Biochemist: The target is a GYD domain-containing protein: MSTQHTYRVIVRGTFDGLSPESRERLLAEVDAHGLTAMQFTTEGSLAYDRTLKHFSYRLVVVSDAADGEEMAAALAEDRVETALAGLGHGHGPLKSTVTDMDTMKINRRR

The starting antibody Fv, numbered sequentially along each of its heavy (HC) and light (LC) chains, is: VH: QVQLQESGPGLVKPSQTLSLTCSFSGFSLSEYREAVGWIRQPSGKGLEWLAHIDYDGDTNYNPSLKSRLTISKDTSKNQVSLKITSVTAADTAVYFCAHISLPTYAFQYWGQGTLVTVSS VL: DIQMTQSTSSLSASVGDRVTITCRASQSIGLPVNWYQQKPGKAVKLLIYYANNLFTGVPSRFSGSGSGTDYTLTISSLQQEDFATYFCQQAYSSPFTFGQGTKLEIK

Co-folded model of the target and the binder:
Amino acid sequence: MSTQHTYRVIVRGTFDGLSPESRERLLAEVDAHGLTAMQFTTEGSLAYDRTLKHFSYRLVVVSDAADGEEMAAALAEDRVETALAGLGHGHGPLKSTVTDMDTMKINRRR
Amino acid sequence: QVQLQESGPGLVKPSQTLSLTCSFSGFSLSEYREAVGWIRQPSGKGLEWLAHIDYDGDTNYNPSLKSRLTISKDTSKNQVSLKITSVTAADTAVYFCAHISLPTYAFQYWGQGTLVTVSS
Amino acid sequence: DIQMTQSTSSLSASVGDRVTITCRASQSIGLPVNWYQQKPGKAVKLLIYYANNLFTGVPSRFSGSGSGTDYTLTISSLQQEDFATYFCQQAYSSPFTFGQGTKLEIK
Repeated sequence: MSTQHTYRVIVRGTFDGLSPESRERLLAEVDAHGLTAMQFTTEGSLAYDRTLKHFSYRLVVVSDAADGEEMAAALAEDRVETALAGLGHGHGPLKSTVTDMDTMKINRRR
Repeated sequence: QVQLQESGPGLVKPSQTLSLTCSFSGFSLSEYREAVGWIRQPSGKGLEWLAHIDYDGDTNYNPSLKSRLTISKDTSKNQVSLKITSVTAADTAVYFCAHISLPTYAFQYWGQGTLVTVSS
Repeated sequence: DIQMTQSTSSLSASVGDRVTITCRASQSIGLPVNWYQQKPGKAVKLLIYYANNLFTGVPSRFSGSGSGTDYTLTISSLQQEDFATYFCQQAYSSPFTFGQGTKLEIK
């Protein structure tokens, strides 16, 4: 029997090879992709600034606990690659930070 | 764009060694979590995984065929080779190579396949 | 070895139909199940990986579900180009094994 865990994954990378059209679209939307885009969502919440250099995505991934954080990272990175390809934005290599929400203690009194 | 292409002899006689080469582009086996594997399909039948080799040179073989299989890579040429010794008519199939993403072991991109017939 | 069984070898449907193709594992394996499409003379295409993740470039009418032993591939509105044979594959443990295939025929 497998047990599923919920992971929060932050996927980071750099924009690469952006066309003038892609740069224009990113700048037009940049105010929506600041601090308010720091939430974790299933589809991924994209954050970047006006330099158009670095970005991050914040994702919720559900996967088998037996497959570990390595699987959660791989699934999150695949979603980001798909999302960026759909928007037409080129990117460099991706790096992920994974948090297992089912083994993490959360201080609710904050 | 990831592309893979198989090449092989077409016709092999029983008891001989079958040698296959996969040439690919759009990725490198020096890259983390990349792997290339071989799958075969006899006419009108299902798919059978044979072997794969990953970015760090680790090899994995189907246990039912392991004694007859050797997989190797040449990373600088973007090639992976498979040898199958002591072939019989049961080895007649279309042979595919495919790009595999670790750790999902999804066979993400496949070549068109090459037919190998084992016949006297 | 883990056997993957597709109990239906052939299925007929009309364009616009919702089609479900099933696959059963010989033991409980969880989420590492992948789905492929094969057309004669064409390279095999990955559709779904890890039970329910849509592979890049695959139309959104394809979806996957299941865990444990029972898995499904669903085409929400069948198109003419979906005539093909569909295979499931387990990625839980070596040797990686495929179902025997389900041929989808469009009427």

Structural biologist: All structures and binding outcomes here are computed predictions, not laboratory measurements.

Biochemist: LC Tyr50 lies against target Ser63, Asp67, Met71 and Leu75, hydrogen-bonding to Asp67 and the Asp64 backbone. Is predicted binding weaker or stronger with tyrosine 50 to asparagine?

Structural biologist: Weaker. No reliable pose emerges; asparagine probably cannot span the surface the ring covers.

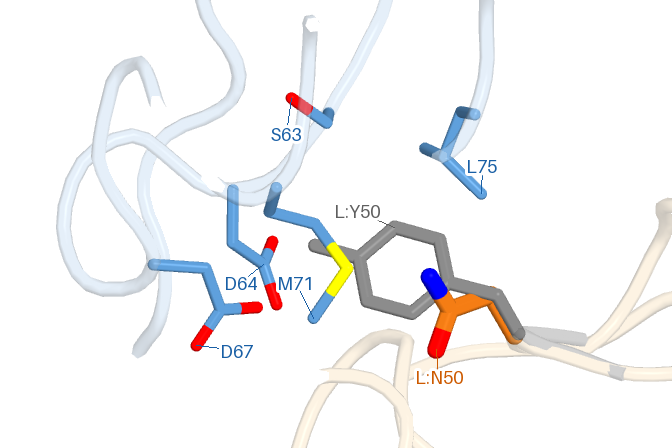
LC tyrosine 50 (gray) to asparagine (orange), overlaid on the earlier pose, with target Asp67, Met71 and Leu75 in blue. Each close-up shows one of several predicted models, with close polar atoms joined by dashes; the text goes by what most predictions agree on, which may be fewer bonds.

Biochemist: HC Thr104 grazes target Met71 and Leu75. Does threonine 104 to asparagine undermine the incumbent, our best design so far?

Structural biologist: Yes, predicted binding falls. The variant's placement is uncertain, but asparagine may be too polar for these neighbours.

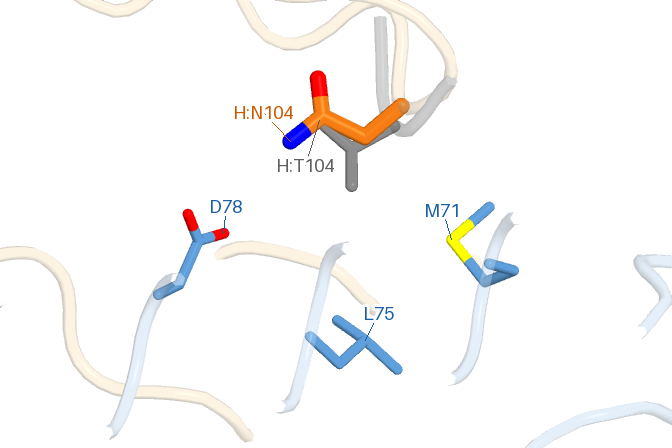
HC threonine 104 to asparagine, overlaid near target Met71 and Leu75.

Biochemist: HC Pro103 rests on target Met71 and Ala74. LC Leu31 meets target Gln4, Ser63 and Asp64, with a backbone hydrogen bond to Asp64. Tell me whether proline 103 to tyrosine plus leucine 31 to serine gains or loses predicted affinity.

Structural biologist: It loses affinity. There is no dependable pose, and this trial cannot separate the changes.

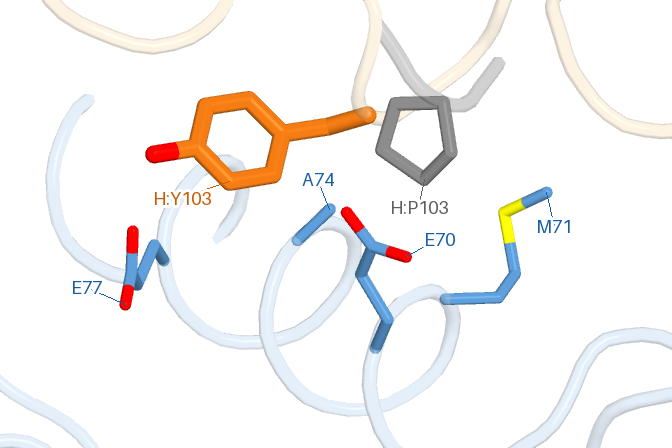
HC proline 103 to tyrosine, overlaid near target Met71 and Ala74.

Biochemist: Would HC threonine 104 to leucine, at that light contact with target Met71 and Leu75, hurt the binder's grip?

Structural biologist: Yes, it is expected to weaken binding. The pose is unresolved. Since polar and greasy replacements both lose, threonine's compact shape may be what matters.

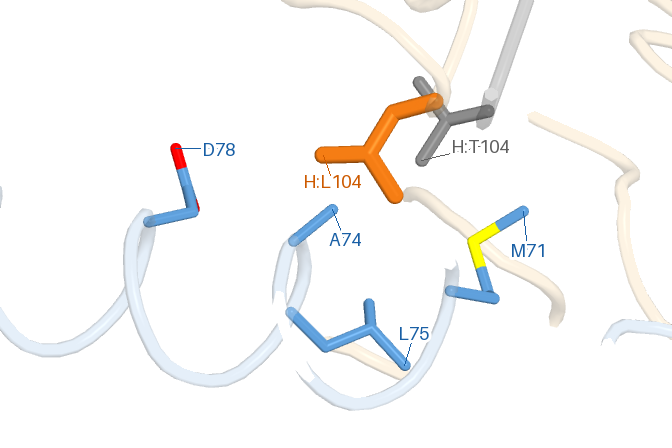
HC threonine 104 to leucine, beside target Met71 and Leu75.

Biochemist: HC Arg33 brushes target Glu70 and Ala74. Weaker or stronger with arginine 33 to lysine?

Structural biologist: Predicted weaker, with no settled pose. Lysine keeps the charge, and such faint contacts don't explain the loss.

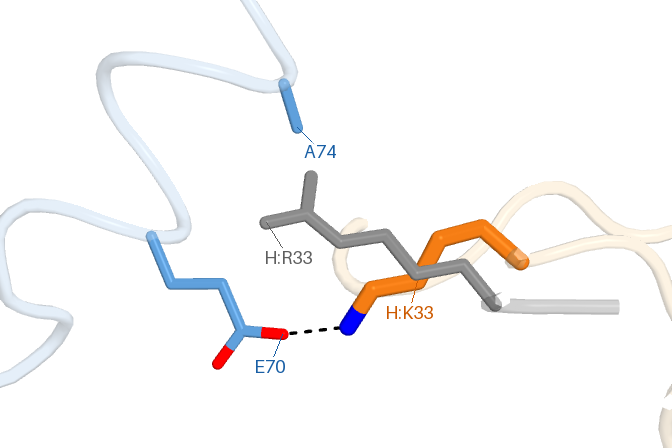
HC arginine 33 to lysine, beside target Glu70 and Ala74.

Biochemist: LC Tyr50 spans target Asp67 and Met71, while LC Asn53 skims target Leu75 and Arg79. Does tyrosine 50 to valine with asparagine 53 to glutamine undermine the incumbent?

Structural biologist: Yes, modelled binding weakens, and the placement is unclear. Losing the ring is a plausible cause, though neither change is isolated.

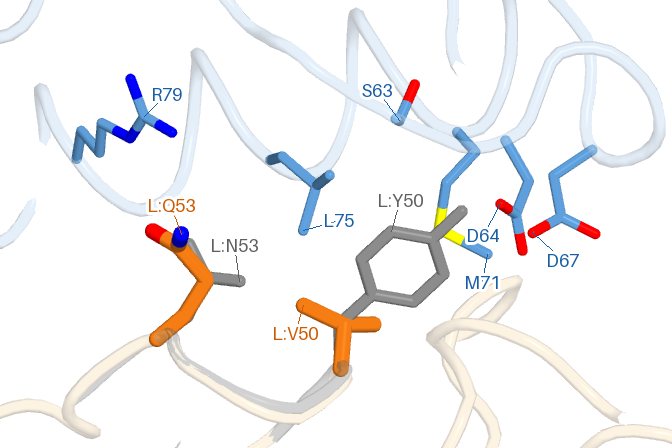
LC tyrosine 50 to valine and asparagine 53 to glutamine, overlaid near target Asp67, Leu75 and Arg79.

Biochemist: Does HC proline 103 to tyrosine alone, against target Met71 and Ala74, gain or lose predicted affinity?

Structural biologist: It loses, even with LC Leu31 intact. No trustworthy pose results. Proline may shape this loop, or fit where tyrosine is too bulky.

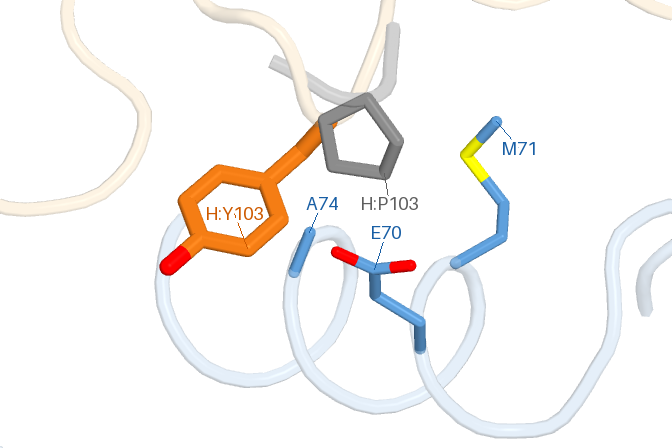
HC proline 103 to tyrosine, overlaid near target Glu70, Met71 and Ala74.

Biochemist: LC Pro32 scarcely reaches target Asp64 and Asp67. Would proline 32 to arginine hurt the grip?

Structural biologist: No, predicted binding improves greatly, and this becomes the incumbent. Arginine forms a salt bridge with target Asp67, and that pairing of opposite charges probably drives the gain. Elsewhere, LC Thr56 settles against target Thr82, while LC Leu31 loses its backbone hydrogen bond.

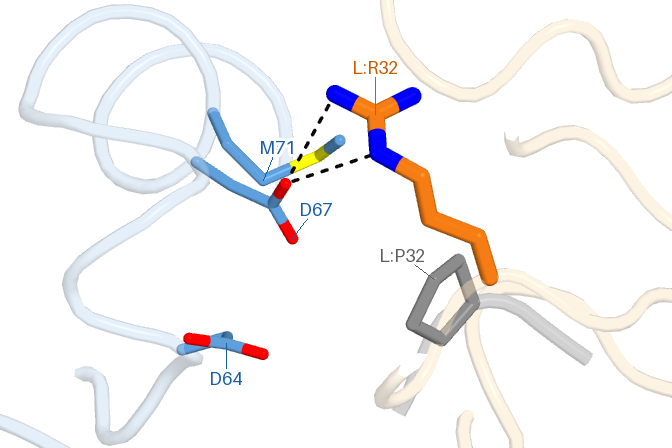
LC proline 32 to arginine, beside target Asp64 and Asp67.

Biochemist: HC Arg33 now contacts target Ala74 and forms salt bridges with Glu77 and Asp78; LC Tyr50 retains its original contacts. Weaker or stronger with arginine 33 to leucine plus tyrosine 50 to valine?

Structural biologist: Far weaker in the prediction, without a credible pose. Removing either the charge or the ring could be responsible.

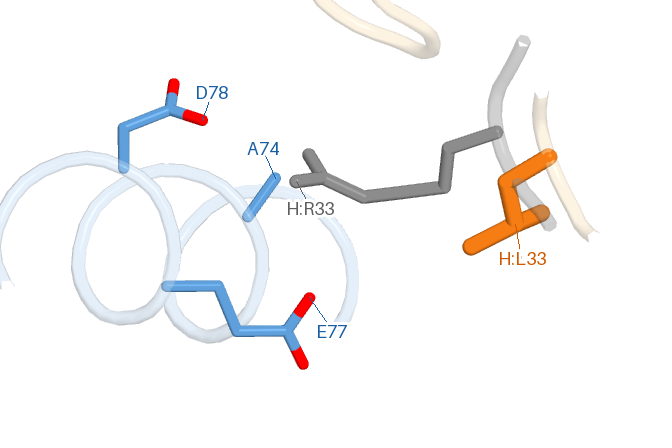
HC arginine 33 to leucine, overlaid near target Ala74, Glu77 and Asp78.

Biochemist: Does LC tyrosine 50 to aspartate, replacing the ring against target Asp67, Met71 and Leu75, undermine the incumbent?

Structural biologist: Yes, predicted binding drops sharply. The pose is uncertain. Like asparagine and valine, aspartate lacks tyrosine's reach and broad face, and it may also repel target Asp67.

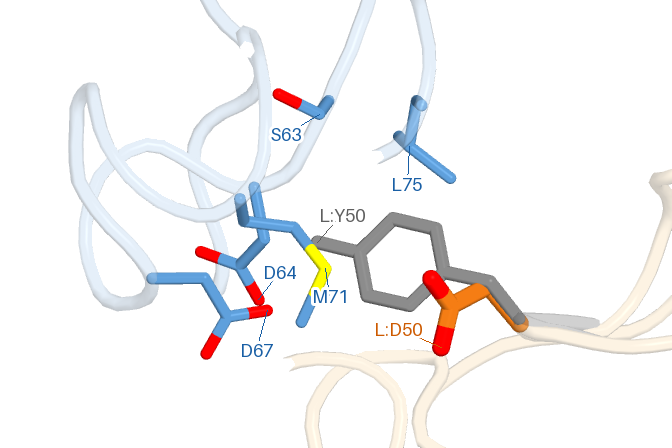
LC tyrosine 50 to aspartate, overlaid near target Asp64, Asp67 and Met71.

Biochemist: LC Tyr49, a framework residue, leans on target Leu75. Tell me whether tyrosine 49 to arginine gains or loses affinity.

Structural biologist: It is predicted to lose heavily, and cannot be placed reliably. A charged group probably suits that leucine less than an aromatic ring does.

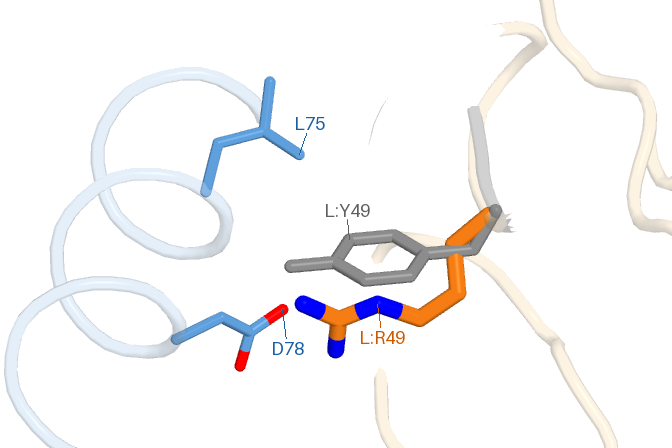
LC tyrosine 49 to arginine, overlaid near target Leu75 and Asp78.

Biochemist: LC Arg32 pairs with target Asp67, and LC Thr56 touches and hydrogen-bonds to target Thr82. Would arginine 32 to glycine with threonine 56 to serine hurt the grip?

Structural biologist: Yes, computed binding weakens. Glycine makes no lasting contact, and serine only grazes Thr82. The missing salt bridge is a likely cause, but both changes may contribute.

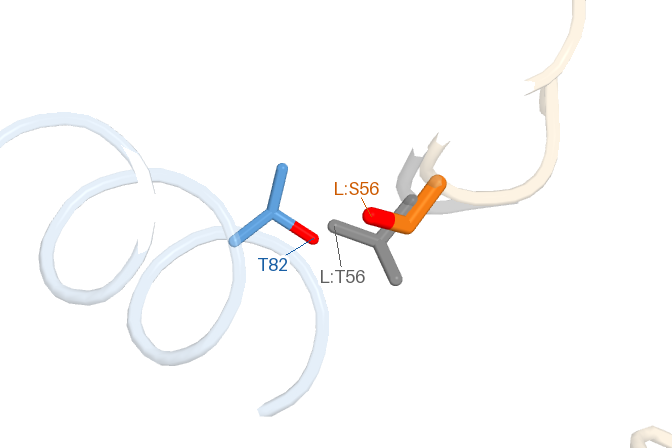
LC threonine 56 to serine, beside target Thr82.

Biochemist: HC Gln108 has no stable target contact, whereas LC Thr56 hydrogen-bonds to target Thr82. Weaker or stronger with glutamine 108 to arginine plus threonine 56 to valine?

Structural biologist: Predicted stronger, so both changes carry forward. Arginine forms a salt bridge with target Asp78; valine stays against Thr82 without the hydrogen bond. Either the added charge pair or valine's nonpolar contact could account for it.

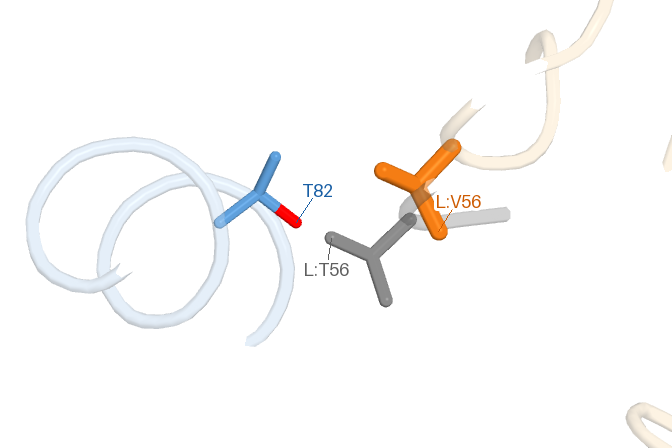
LC threonine 56 to valine, beside target Thr82.

Biochemist: In this incumbent, HC Arg33 meets target Ala74 and pairs with Glu77, while LC Tyr49 covers target Leu75. Does arginine 33 to asparagine with tyrosine 49 to asparagine undermine it?

Structural biologist: Yes, severely, according to the prediction. HC Asn33 merely brushes target Glu70, and LC Asn49 hardly reaches target Asp78. The shorter side chains give up a salt bridge and hydrophobic packing, and either loss may matter.

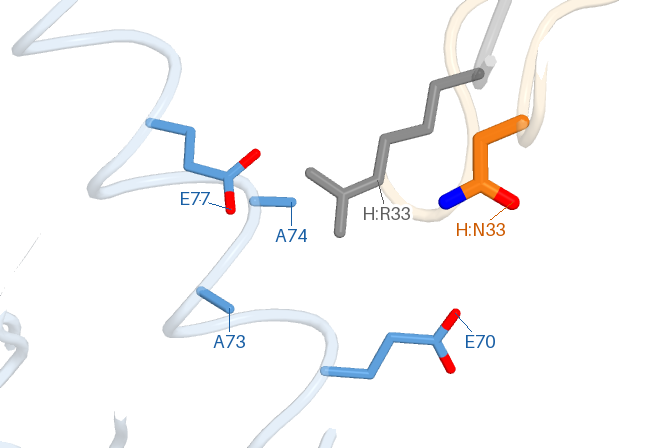
HC arginine 33 to asparagine, beside target Glu70, Ala74 and Glu77.

Biochemist: HC Pro103 still sits on target Met71 and Ala74. Does proline 103 to glutamine gain or lose affinity?

Structural biologist: It loses a great deal of predicted affinity. Glutamine keeps only Ala74, and HC Arg33 loses its packing with target Ala74 and its bridge to Glu77. Proline may therefore help position neighbouring contacts, which would also fit the tyrosine result.

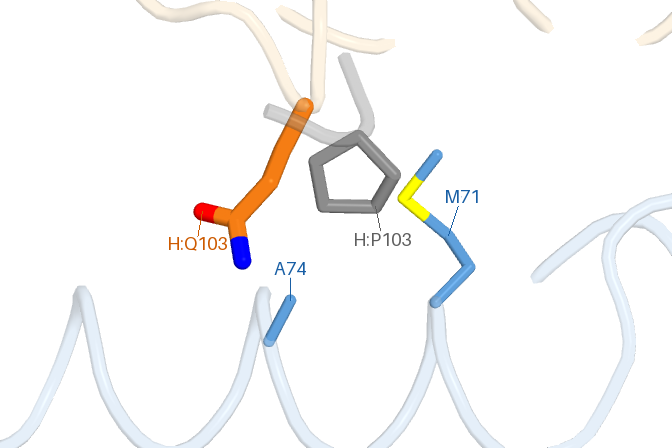
HC proline 103 to glutamine, beside target Met71 and Ala74.

Biochemist: Would LC tyrosine 49 to glutamine, at the contact with target Leu75, hurt the grip?

Structural biologist: Yes, binding is expected to weaken. Glutamine trades that packing for a hydrogen bond to target Asp78, apparently too little to replace the ring.

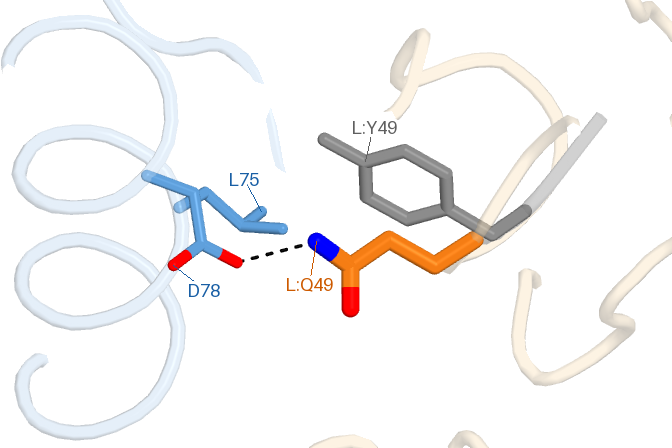
LC tyrosine 49 to glutamine, beside target Leu75 and Asp78.

Biochemist: HC Ser101 makes no consistent contact with the target. Weaker or stronger with serine 101 to arginine?

Structural biologist: Stronger as modelled, making this the incumbent. Arginine forms salt bridges with target Asp78 and Glu81. HC Arg108 switches from Asp78 to Glu81, and HC Arg33 regains Asp78. The long, positive side chain probably reaches acidic groups that serine cannot.

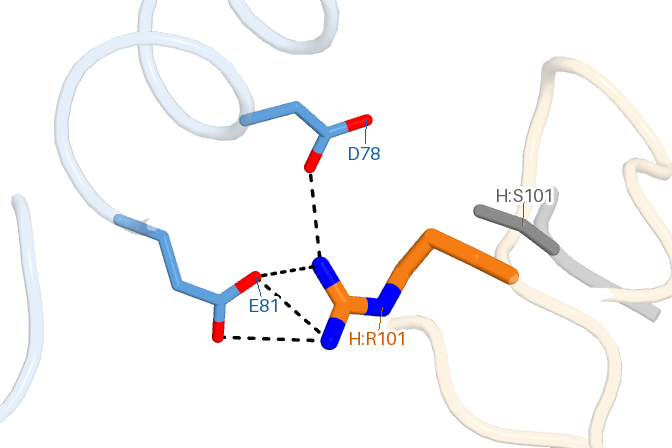
HC serine 101 to arginine, beside target Asp78 and Glu81.

Biochemist: HC Arg33 now lies against target Ala74 and bridges to Glu77 and Asp78. Does arginine 33 to histidine undermine the incumbent?

Structural biologist: Yes, predicted binding falls steeply. Histidine only skims target Glu70, although LC Tyr49 gains contact with target Asp78. With lysine also losing earlier, this position seems to need arginine's reach and forked tip as well as its charge.

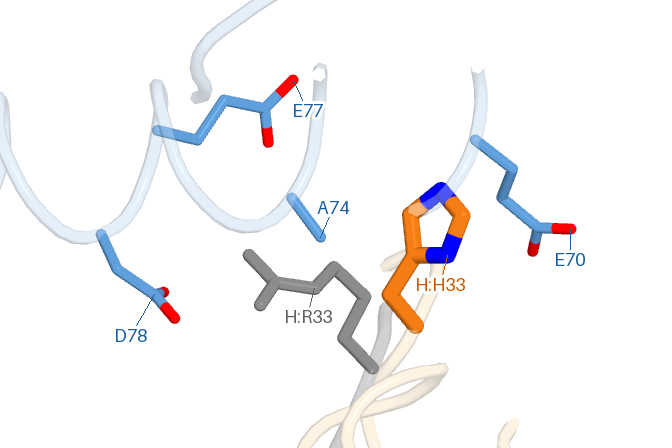
HC arginine 33 to histidine, beside target Glu70, Glu77 and Asp78.

Biochemist: Which design ranks best overall?

Structural biologist: The one combining LC proline 32 to arginine, LC threonine 56 to valine, HC serine 101 to arginine and HC glutamine 108 to arginine. It is predicted to bind far better than the start, with a confidently modelled interface.

Its sequence is: VH: QVQLQESGPGLVKPSQTLSLTCSFSGFSLSEYREAVGWIRQPSGKGLEWLAHIDYDGDTNYNPSLKSRLTISKDTSKNQVSLKITSVTAADTAVYFCAHIRLPTYAFRYWGQGTLVTVSS VL: DIQMTQSTSSLSASVGDRVTITCRASQSIGLRVNWYQQKPGKAVKLLIYYANNLFVGVPSRFSGSGSGTDYTLTISSLQQEDFATYFCQQAYSSPFTFGQGTKLEIK

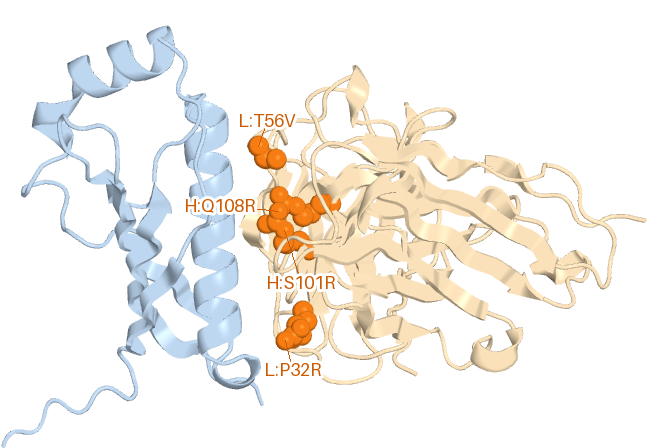
The final complex, with the target pale blue, the binder pale orange and side chains differing from the start as orange spheres.

Biochemist: What does this target want from a binder?

Structural biologist: The predictions favor arginines facing its acidic helical residues: LC Arg32 at target Asp67, and HC Arg33, Arg101 and Arg108 across target Glu77, Asp78 and Glu81.

They also favor close packing over target Met71, Ala74 and Leu75, from compact HC Pro103 and Thr104 and aromatic LC Tyr49 and Tyr50, the last adding hydrogen bonds. Around these, LC Leu31, Asn53 and Val56 meet target Asp64, Arg79 and Thr82 respectively, though no trial isolates their contributions.

The predictions argue against replacing either tyrosine with a nonaromatic residue, enlarging HC Pro103 or Thr104, or substituting HC Arg33, even with lysine. Positive charge appears useful where it reaches an acidic partner without sacrificing hydrophobic packing.